Client: A glutamate on one of my target's helices touches three consecutive residues of my nanobody. The target is a bacterial protein with a polymerase nucleotidyl transferase domain.

Target sequence: MKNRYDRFLTDKERKGLQLFSHQLRQLLGDELQEIELFGSKVRGDSDQESDIDILIIVKSKDWRIHEEICGLAADINLDYDCNISPVIYSQEEYGKNRYFRTLFIQYIEREGIPL

Starting nanobody: QVQLQESGGGLVQPGGSLRLSCAASGSISSFYIMGWYRQPPGKQREWVATISRYGYTNYADSVKGRFAISRDNAKNTVYLQMNDLKPEDTAVYYCNARRGAVDSWGQGTQVTVSS

The predicted pose of the binder on its target:
Amino acid sequence: MKNRYDRFLTDKERKGLQLFSHQLRQLLGDELQEIELFGSKVRGDSDQESDIDILIIVKSKDWRIHEEICGLAADINLDYDCNISPVIYSQEEYGKNRYFRTLFIQYIEREGIPL
Amino acid sequence: QVQLQESGGGLVQPGGSLRLSCAASGSISSFYIMGWYRQPPGKQREWVATISRYGYTNYADSVKGRFAISRDNAKNTVYLQMNDLKPEDTAVYYCNARRGAVDSWGQGTQVTVSS
Repeated sequence: MKNRYDRFLTDKERKGLQLFSHQLRQLLGDELQEIELFGSKVRGDSDQESDIDILIIVKSKDWRIHEEICGLAADINLDYDCNISPVIYSQEEYGKNRYFRTLFIQYIEREGIPL
Repeated sequence: QVQLQESGGGLVQPGGSLRLSCAASGSISSFYIMGWYRQPPGKQREWVATISRYGYTNYADSVKGRFAISRDNAKNTVYLQMNDLKPEDTAVYYCNARRGAVDSWGQGTQVTVSS
């Protein structure tokens, strides 16, 4: 299990993502509902320039929360030379996407790995 | 790198209040996520509170409703207002400044809650 989400990550990417996840949980607390890795870093068809795609589900629709997540990712990306790419939904927004069974939701349900 | 100095600790009776200050050398403006941690006697350091760059705050469950973190970027100072203090709050309190991989700590200030 430990190797599943990080086996296609470099050492820098793994450390950056671990720090991102840890700091995000402290920053958001109960507001943070889910954080999952998806995309090429899960499938193994990535290269060094590929994004680290992260699904983040939060309780509320708040622009400050969005800006904090993006800022945290940007700082860690700079310091760890990685490309964390947050995809942020409120619970309501994510629920609508699931109800309509969008292609994105099918993709996440097939390959998303909780962090 | 930011240098941090805590002050405001001391001896207080149960139910009392203290306000800790953390003075930073250099700017603690919108570049740093600030936090307070504490180390109780004989225990590991534990997280207490975080304040984001945009003012979003989060607290450990044990201090919610009793402690309030704030920042004054013009004074390069972060505060921890501690109300309704309990013997369990006895610890060395440390200020923390974080941006990506950059992680700065103060030297700590002792808070003792005793009759």

Consultant: That is the target's Glu68, numbering each chain sequentially rather than by an antibody scheme. Every structure and binding effect here is computed, not measured. Mutations are always in the nanobody, and the residues they touch are the target's. Each step is compared with the parent, the best design so far.

Client: First, arginine 53 to tyrosine and tyrosine 54 to phenylalanine, in CDR2. Both backbones hydrogen-bond to Glu68; Arg53 also pairs with Asp75, and Tyr54 rests against Glu67 and Glu68. Is the binder less effective?

Consultant: Yes, predicted binding falls. Phe54 reaches Trp63 and Arg64, but Tyr53 only grazes Glu68, and two contacts with Gln26 disappear. Losing polar anchors probably outweighs the new packing.

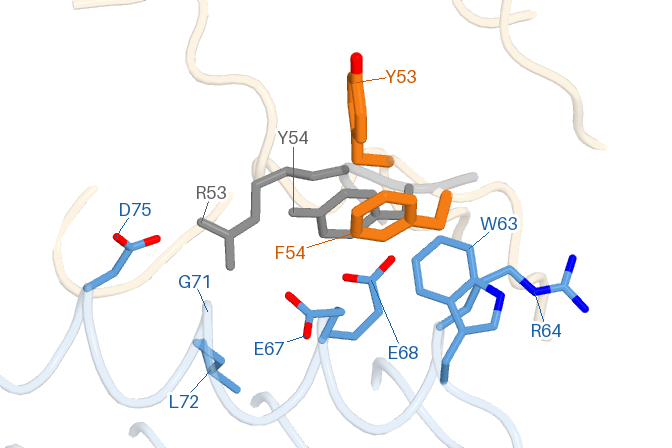
Arginine 53 to tyrosine and tyrosine 54 to phenylalanine near Glu68 and Asp75, with old side chains gray, new ones orange and target residues blue. These views use one predicted model apiece and draw its polar contacts as dashes; some don't hold up in repeat predictions, and the text doesn't count them.

Client: Threonine 50 to serine, serine 52 to aspartate, asparagine 58 to tyrosine. Thr50 grazes Gln26 and Leu27, Ser52 hydrogen-bonds to Glu68, and Asn58 to Gln26's backbone. Which way does binding go?

Consultant: Sharply downward in the prediction, with no reliable placement of the nanobody. Aspartate beside Glu68 could be repelled, though any of the three may contribute.

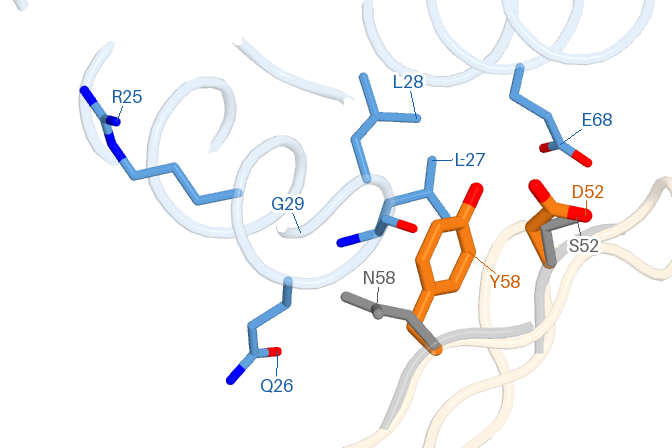
Serine 52 to aspartate and asparagine 58 to tyrosine, overlaid on the parent's pose near Glu68 and Gln26.

Client: Tyrosine 32 to arginine, tyrosine 56 to leucine, arginine 98 to threonine. Tyr32, in CDR1, has no stable partner; Tyr56 touches Leu28, and CDR3's Arg98 touches Gln23. Keep or toss?

Consultant: Keep; predicted binding improves, making this the parent. Arg32 lies against Gly71 and Leu72, bonds to Gly71's backbone and takes over the Asp75 salt bridge from Arg53. Leu56 and Thr98 touch little. Arginine's long, positive side chain plausibly suits this acidic helix, but its contribution isn't isolated.

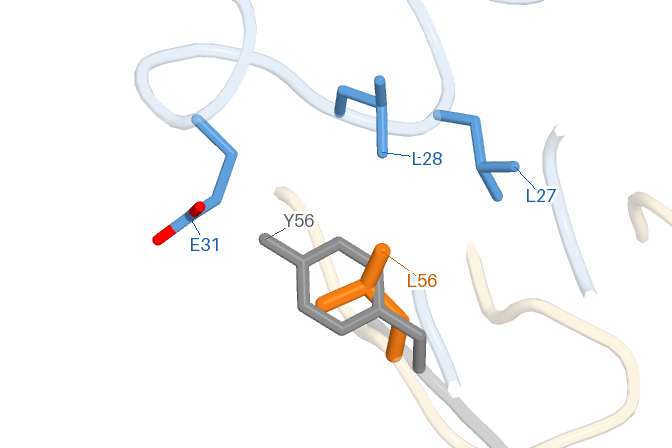
Tyrosine 56 to leucine near Leu27, Leu28 and Glu31.

Client: Asparagine 58 to leucine, glycine 100 to methionine, alanine 101 to proline. Asn58 bonds to Gln26; the backbones of Gly100 and Ala101 bond to Gln23 and Asp79. Is the hold compromised?

Consultant: Yes, it is predicted to weaken greatly, and no dependable pose emerges. Leucine's side chain and proline's backbone cannot donate hydrogen bonds, and methionine may crowd CDR3.

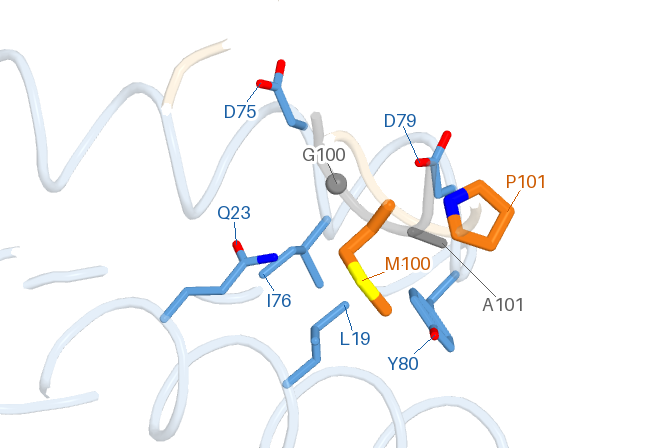
Glycine 100 to methionine and alanine 101 to proline, overlaid on the parent's pose near Gln23, Asp79 and Tyr80.

Client: Arginine 53 to histidine, asparagine 58 to tyrosine, arginine 99 to asparagine. The first two bond to Glu68 and Gln26; Arg99 skims Asp75 and Asp79. Could this boost binding?

Consultant: No, a large drop is expected. His53 keeps the backbone bond, but Tyr58 trades its hydrogen bond for packing on Leu27, Leu28 and Glu31. The binder's Asp61 also nears the target's Asp30. Bulk at 58 may shift the fit.

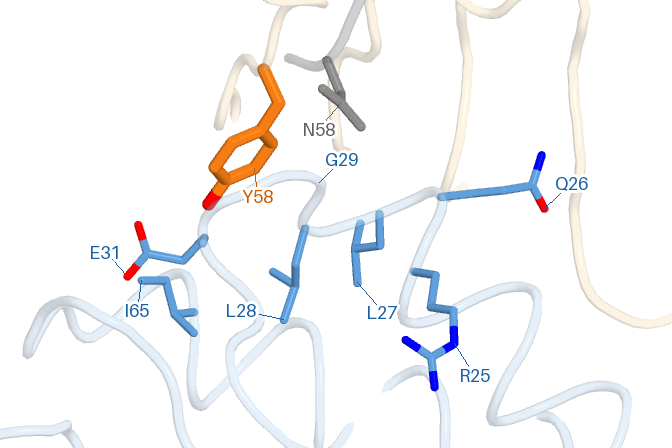
Asparagine 58 to tyrosine near Gln26, Leu27, Leu28 and Glu31.

Client: Serine 52 to arginine, tyrosine 54 to lysine, glycine 100 to histidine. The first two hold Glu68, the third Gln23. Is binding kept, gained or lost?

Consultant: Much is predicted to be lost, and the pose becomes uncertain. Positive charge might seem suited to Glu68, but Ser52 sits against both it and Leu27, probably leaving little room.

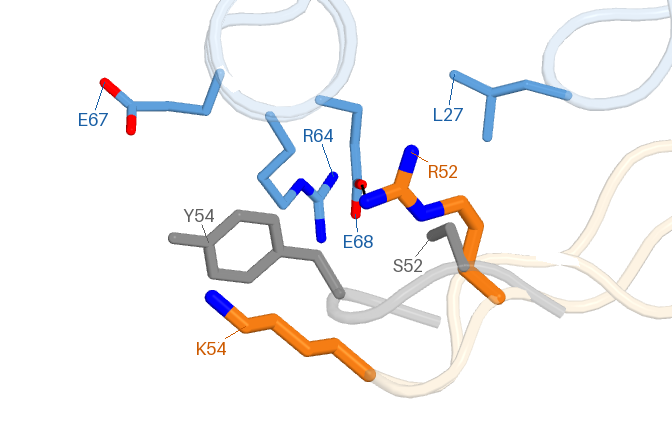
Serine 52 to arginine and tyrosine 54 to lysine, overlaid on the parent's pose near Leu27 and Glu68.

Client: Serine 30 to aspartate, leucine 56 to arginine, alanine 101 to proline. Ser30 brushes Asp75, Leu56 has no steady partner, and Ala101 touches Asp79 and Tyr80. Is the binder less effective?

Consultant: Yes, as modelled. Arg56 forms a salt bridge with Glu68, but the backbone bonds from 53 and 54 to that glutamate vanish. Pro101 reaches Leu19 while losing its bond to Asp79. The new contacts apparently cannot replace those backbone bonds.

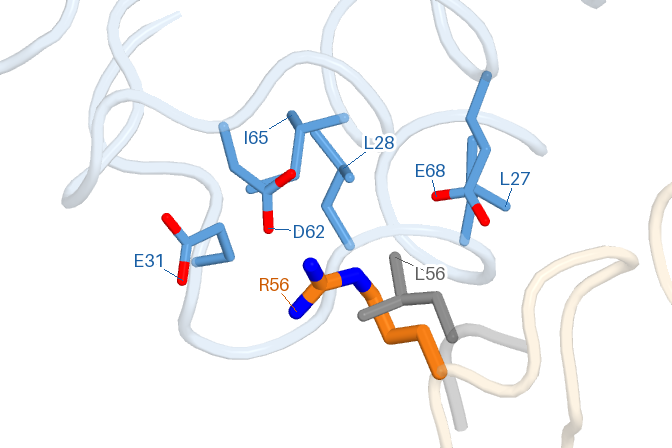
Leucine 56 to arginine near Leu28, Ile65 and Glu68.

Client: Serine 52 to threonine, arginine 53 to valine, glycine 100 to serine. The first two bond to Glu68, the last to Gln23. Which direction?

Consultant: Downward, by prediction. Those bonds survive and Ser100 adds one to Asp79, yet the binder's Tyr37, Thr50 and Asn58 all lose theirs to Gln26. Modest extra bulk may pull that edge away.

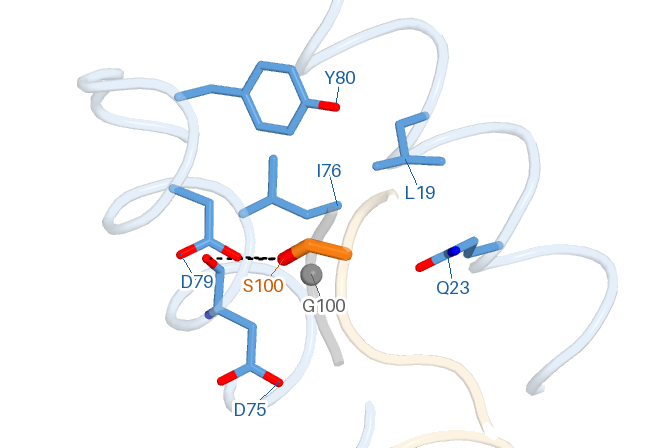
Glycine 100 to serine near Gln23 and Asp79.

Client: Isoleucine 33 to leucine, tyrosine 54 to leucine, glycine 55 to serine. Ile33 touches Gln23, Leu27 and Leu72; Tyr54 lies on Glu67 and Glu68, which Gly55 grazes. Keep or toss?

Consultant: Keep; computed binding improves, so this becomes the parent. Leu54 packs against Trp63 and Arg64, with backbone bonds to Arg64 and Glu68, and Arg32 gains a salt bridge to Glu68. Leu33 gives up Leu72, and Ser55 touches little. CDR2 may sit closer along the helix.

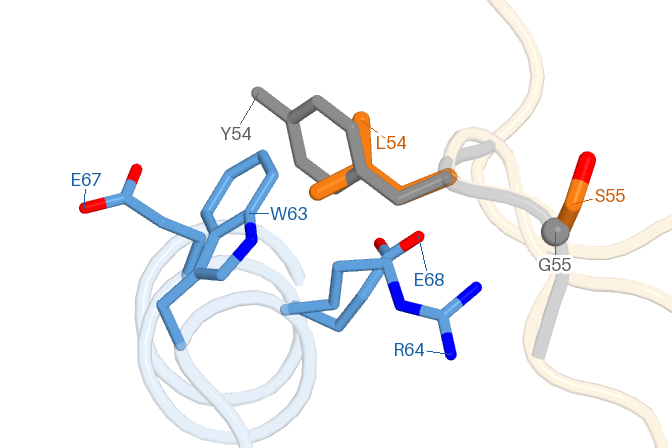
Tyrosine 54 to leucine and glycine 55 to serine near Trp63, Arg64 and Glu68.

Client: Arginine 32 back to tyrosine, and leucine 56 to tyrosine. Arg32 bridges Glu68 and Asp75, while Leu56 now rests on Arg64, Ile65 and Glu68. Is the hold compromised?

Consultant: Yes, severely, in the prediction. Tyr32 finds no stable partner, and Tyr56 touches Leu28 and Ile65. The binder's Arg53 and Arg99 pair with the two acids instead, apparently without compensating. This suggests one or both reversed mutations mattered in the earlier gain.

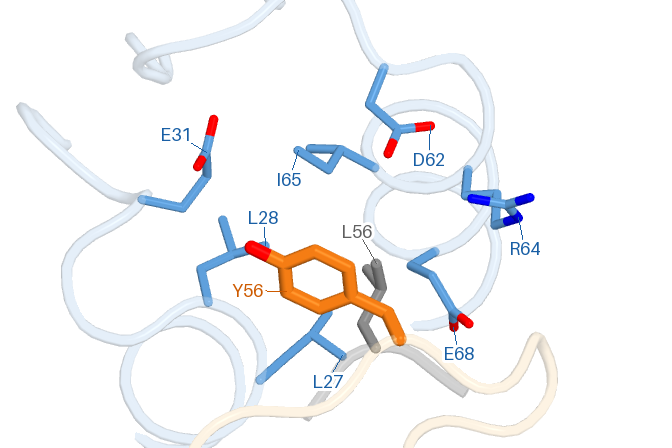
Leucine 56 to tyrosine near Leu28, Ile65 and Glu68.

Client: Leucine 33 to tyrosine, glycine 100 to arginine, alanine 101 to serine. Leu33 touches Gln23 and Leu27, Gly100 bonds to Gln23, and Ala101 meets Asp79 and Tyr80. Could binding rise?

Consultant: No, it is expected to fall steeply. Arg100 and Ser101 both engage Asp79, but the Gln23 backbone bond and the packing on Leu27 and Tyr80 go. Close fit seems worth more here than added charge.

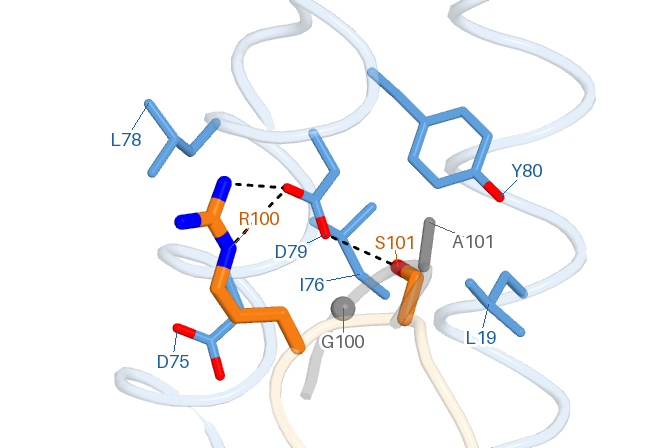
Glycine 100 to arginine and alanine 101 to serine near Asp79 and Tyr80.

Client: Asparagine 58 to serine and aspartate 103 to glutamate. Asn58 bonds to Gln26's backbone; Asp103 has no lasting contact. Kept, gained or lost?

Consultant: Predicted binding is gained, and this is the new parent. Ser58 preserves the bond, and the framework's Trp47 packs against Gln26, although Asp61 approaches the like-charged target Asp30. Glu103 stays off the interface, so a closer fit around the smaller serine is plausible but unproven.

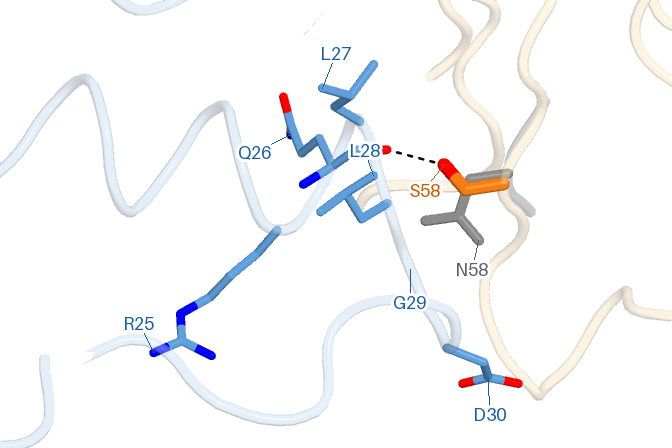
Asparagine 58 to serine near Gln26 and Leu27.

Client: Leucine 33 to proline, arginine 53 to glutamine, alanine 101 to serine. These touch Gln23 and Leu27, Glu68, and Asp79 and Tyr80, respectively. Is the binder less effective?

Consultant: Yes, much less, as computed. Gln53 and Ser101 keep their backbone bonds, but Pro33 hardly reaches Leu27, and Ser58's bond moves from Gln26 to Leu27. Losing leucine's packing may be the main cost.

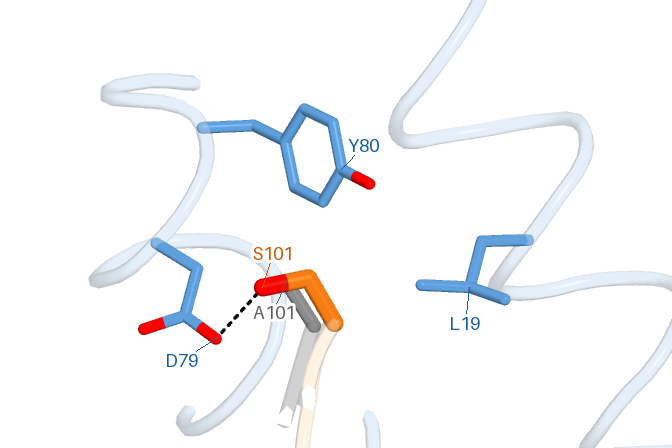
Alanine 101 to serine near Leu19, Asp79 and Tyr80.

Client: Threonine 50 to serine, serine 58 to arginine, arginine 99 to histidine. The first two contact Gln26, and Arg99 now pairs with Asp75. Which direction?

Consultant: The prediction moves downward. Arg58 keeps the bond and reaches Leu28 and Gly29, but Ser50 and Trp47 lose their packing on Gln26, and His99 forms no salt bridge. Either loss could explain it.

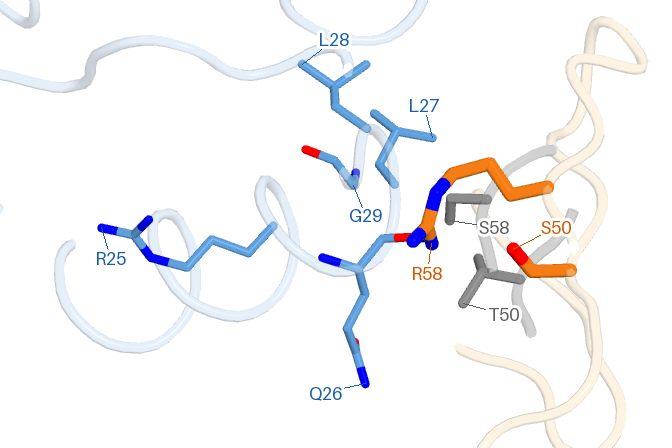
Serine 58 to arginine and threonine 50 to serine near Gln26, Leu28 and Gly29.

Client: Serine 52 to lysine and leucine 54 to asparagine. Both hold Glu68, and Leu54 also covers Trp63, Arg64 and Glu67. Keep or toss?

Consultant: Toss; predicted binding worsens greatly, without a trustworthy pose. Lysine may be too long for 52, and asparagine too polar to replace leucine.

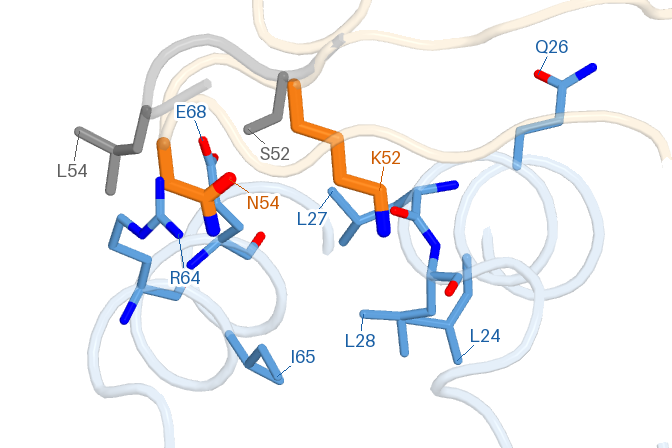
Serine 52 to lysine and leucine 54 to asparagine, overlaid on the parent's pose near Leu27, Arg64 and Glu68.

Client: Arginine 53 to serine and serine 58 to threonine. They bond to Glu68 and Gln26. Is the hold compromised?

Consultant: Unlikely; the predicted hold is about the same, and the parent stays. Both bonds persist, Ser53 adds another to Glu68, and Thr58 touches Leu28, while Trp47 and Thr50 lose their Gln26 packing. Position 53 now seems to work mainly through its backbone.

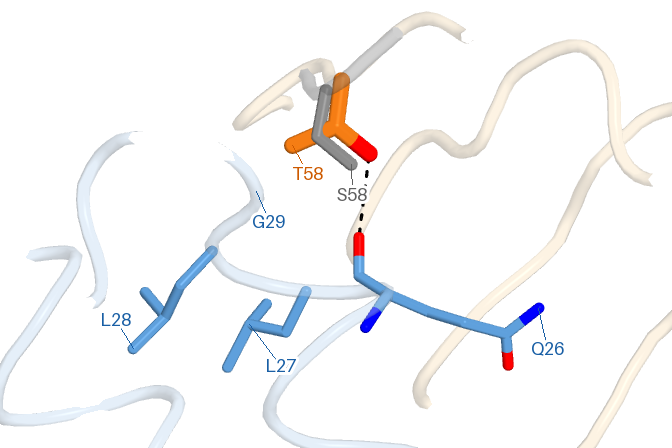
Serine 58 to threonine near Gln26 and Leu28.

Client: Arginine 32 to lysine, serine 55 to aspartate, leucine 56 to phenylalanine. Arg32 spans Glu68 and Asp75; the others sit by Arg64 and Glu68, with Leu56 also on Ile65. Could this boost binding?

Consultant: No, a large loss is predicted. Lys32 pairs with Glu68 but not Asp75, Asp55 has no steady contact, and Phe56 shifts toward Glu31. Ser52 and Arg53's backbone also release Glu68. Lysine probably cannot span both acids as arginine's broader tip does.

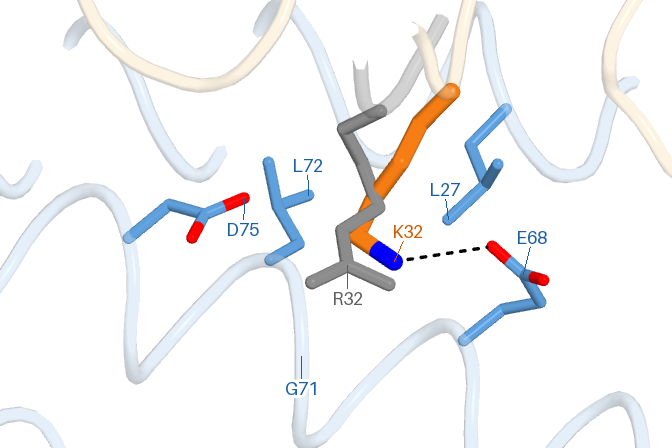
Arginine 32 to lysine near Glu68, Gly71, Leu72 and Asp75.

Client: Which design is best overall?

Consultant: The one from step twelve, which also carries the mutations of steps three and nine. It has a confidently modelled interface and is predicted to bind far better than the start.

Final nanobody: QVQLQESGGGLVQPGGSLRLSCAASGSISSFRLMGWYRQPPGKQREWVATISRLSLTSYADSVKGRFAISRDNAKNTVYLQMNDLKPEDTAVYYCNATRGAVESWGQGTQVTVSS

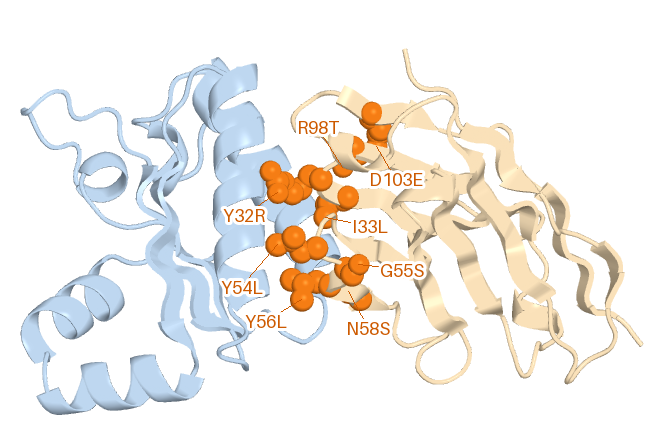
The whole final complex, with the target pale blue, the binder pale orange and side chains that differ from the start as orange spheres.

Client: What does this target want from a binder?

Consultant: The predictions favor arginine at 32 to span Glu68 and Asp75, with Arg99 also meeting Asp75. Around Glu68 they favor a small serine at 52, intact backbone bonds from 53 and 54, and leucines at 54 and 56 against the helix from Trp63 onward. Leucine at 33 suits Gln23 and Leu27. Gln26 is held by the binder's Tyr37, Trp47 and Thr50 and a small hydroxyl side chain at 58. Glycine and alanine at 100 and 101 let the backbone bond to Gln23 and Asp79.

They disfavor charge at 52, bulk at 58 or 100, aromatic replacements for Leu56, proline at 33 or 101, and salt bridges gained at the expense of backbone bonds. Because the mutations come in groups, each preference remains an inference.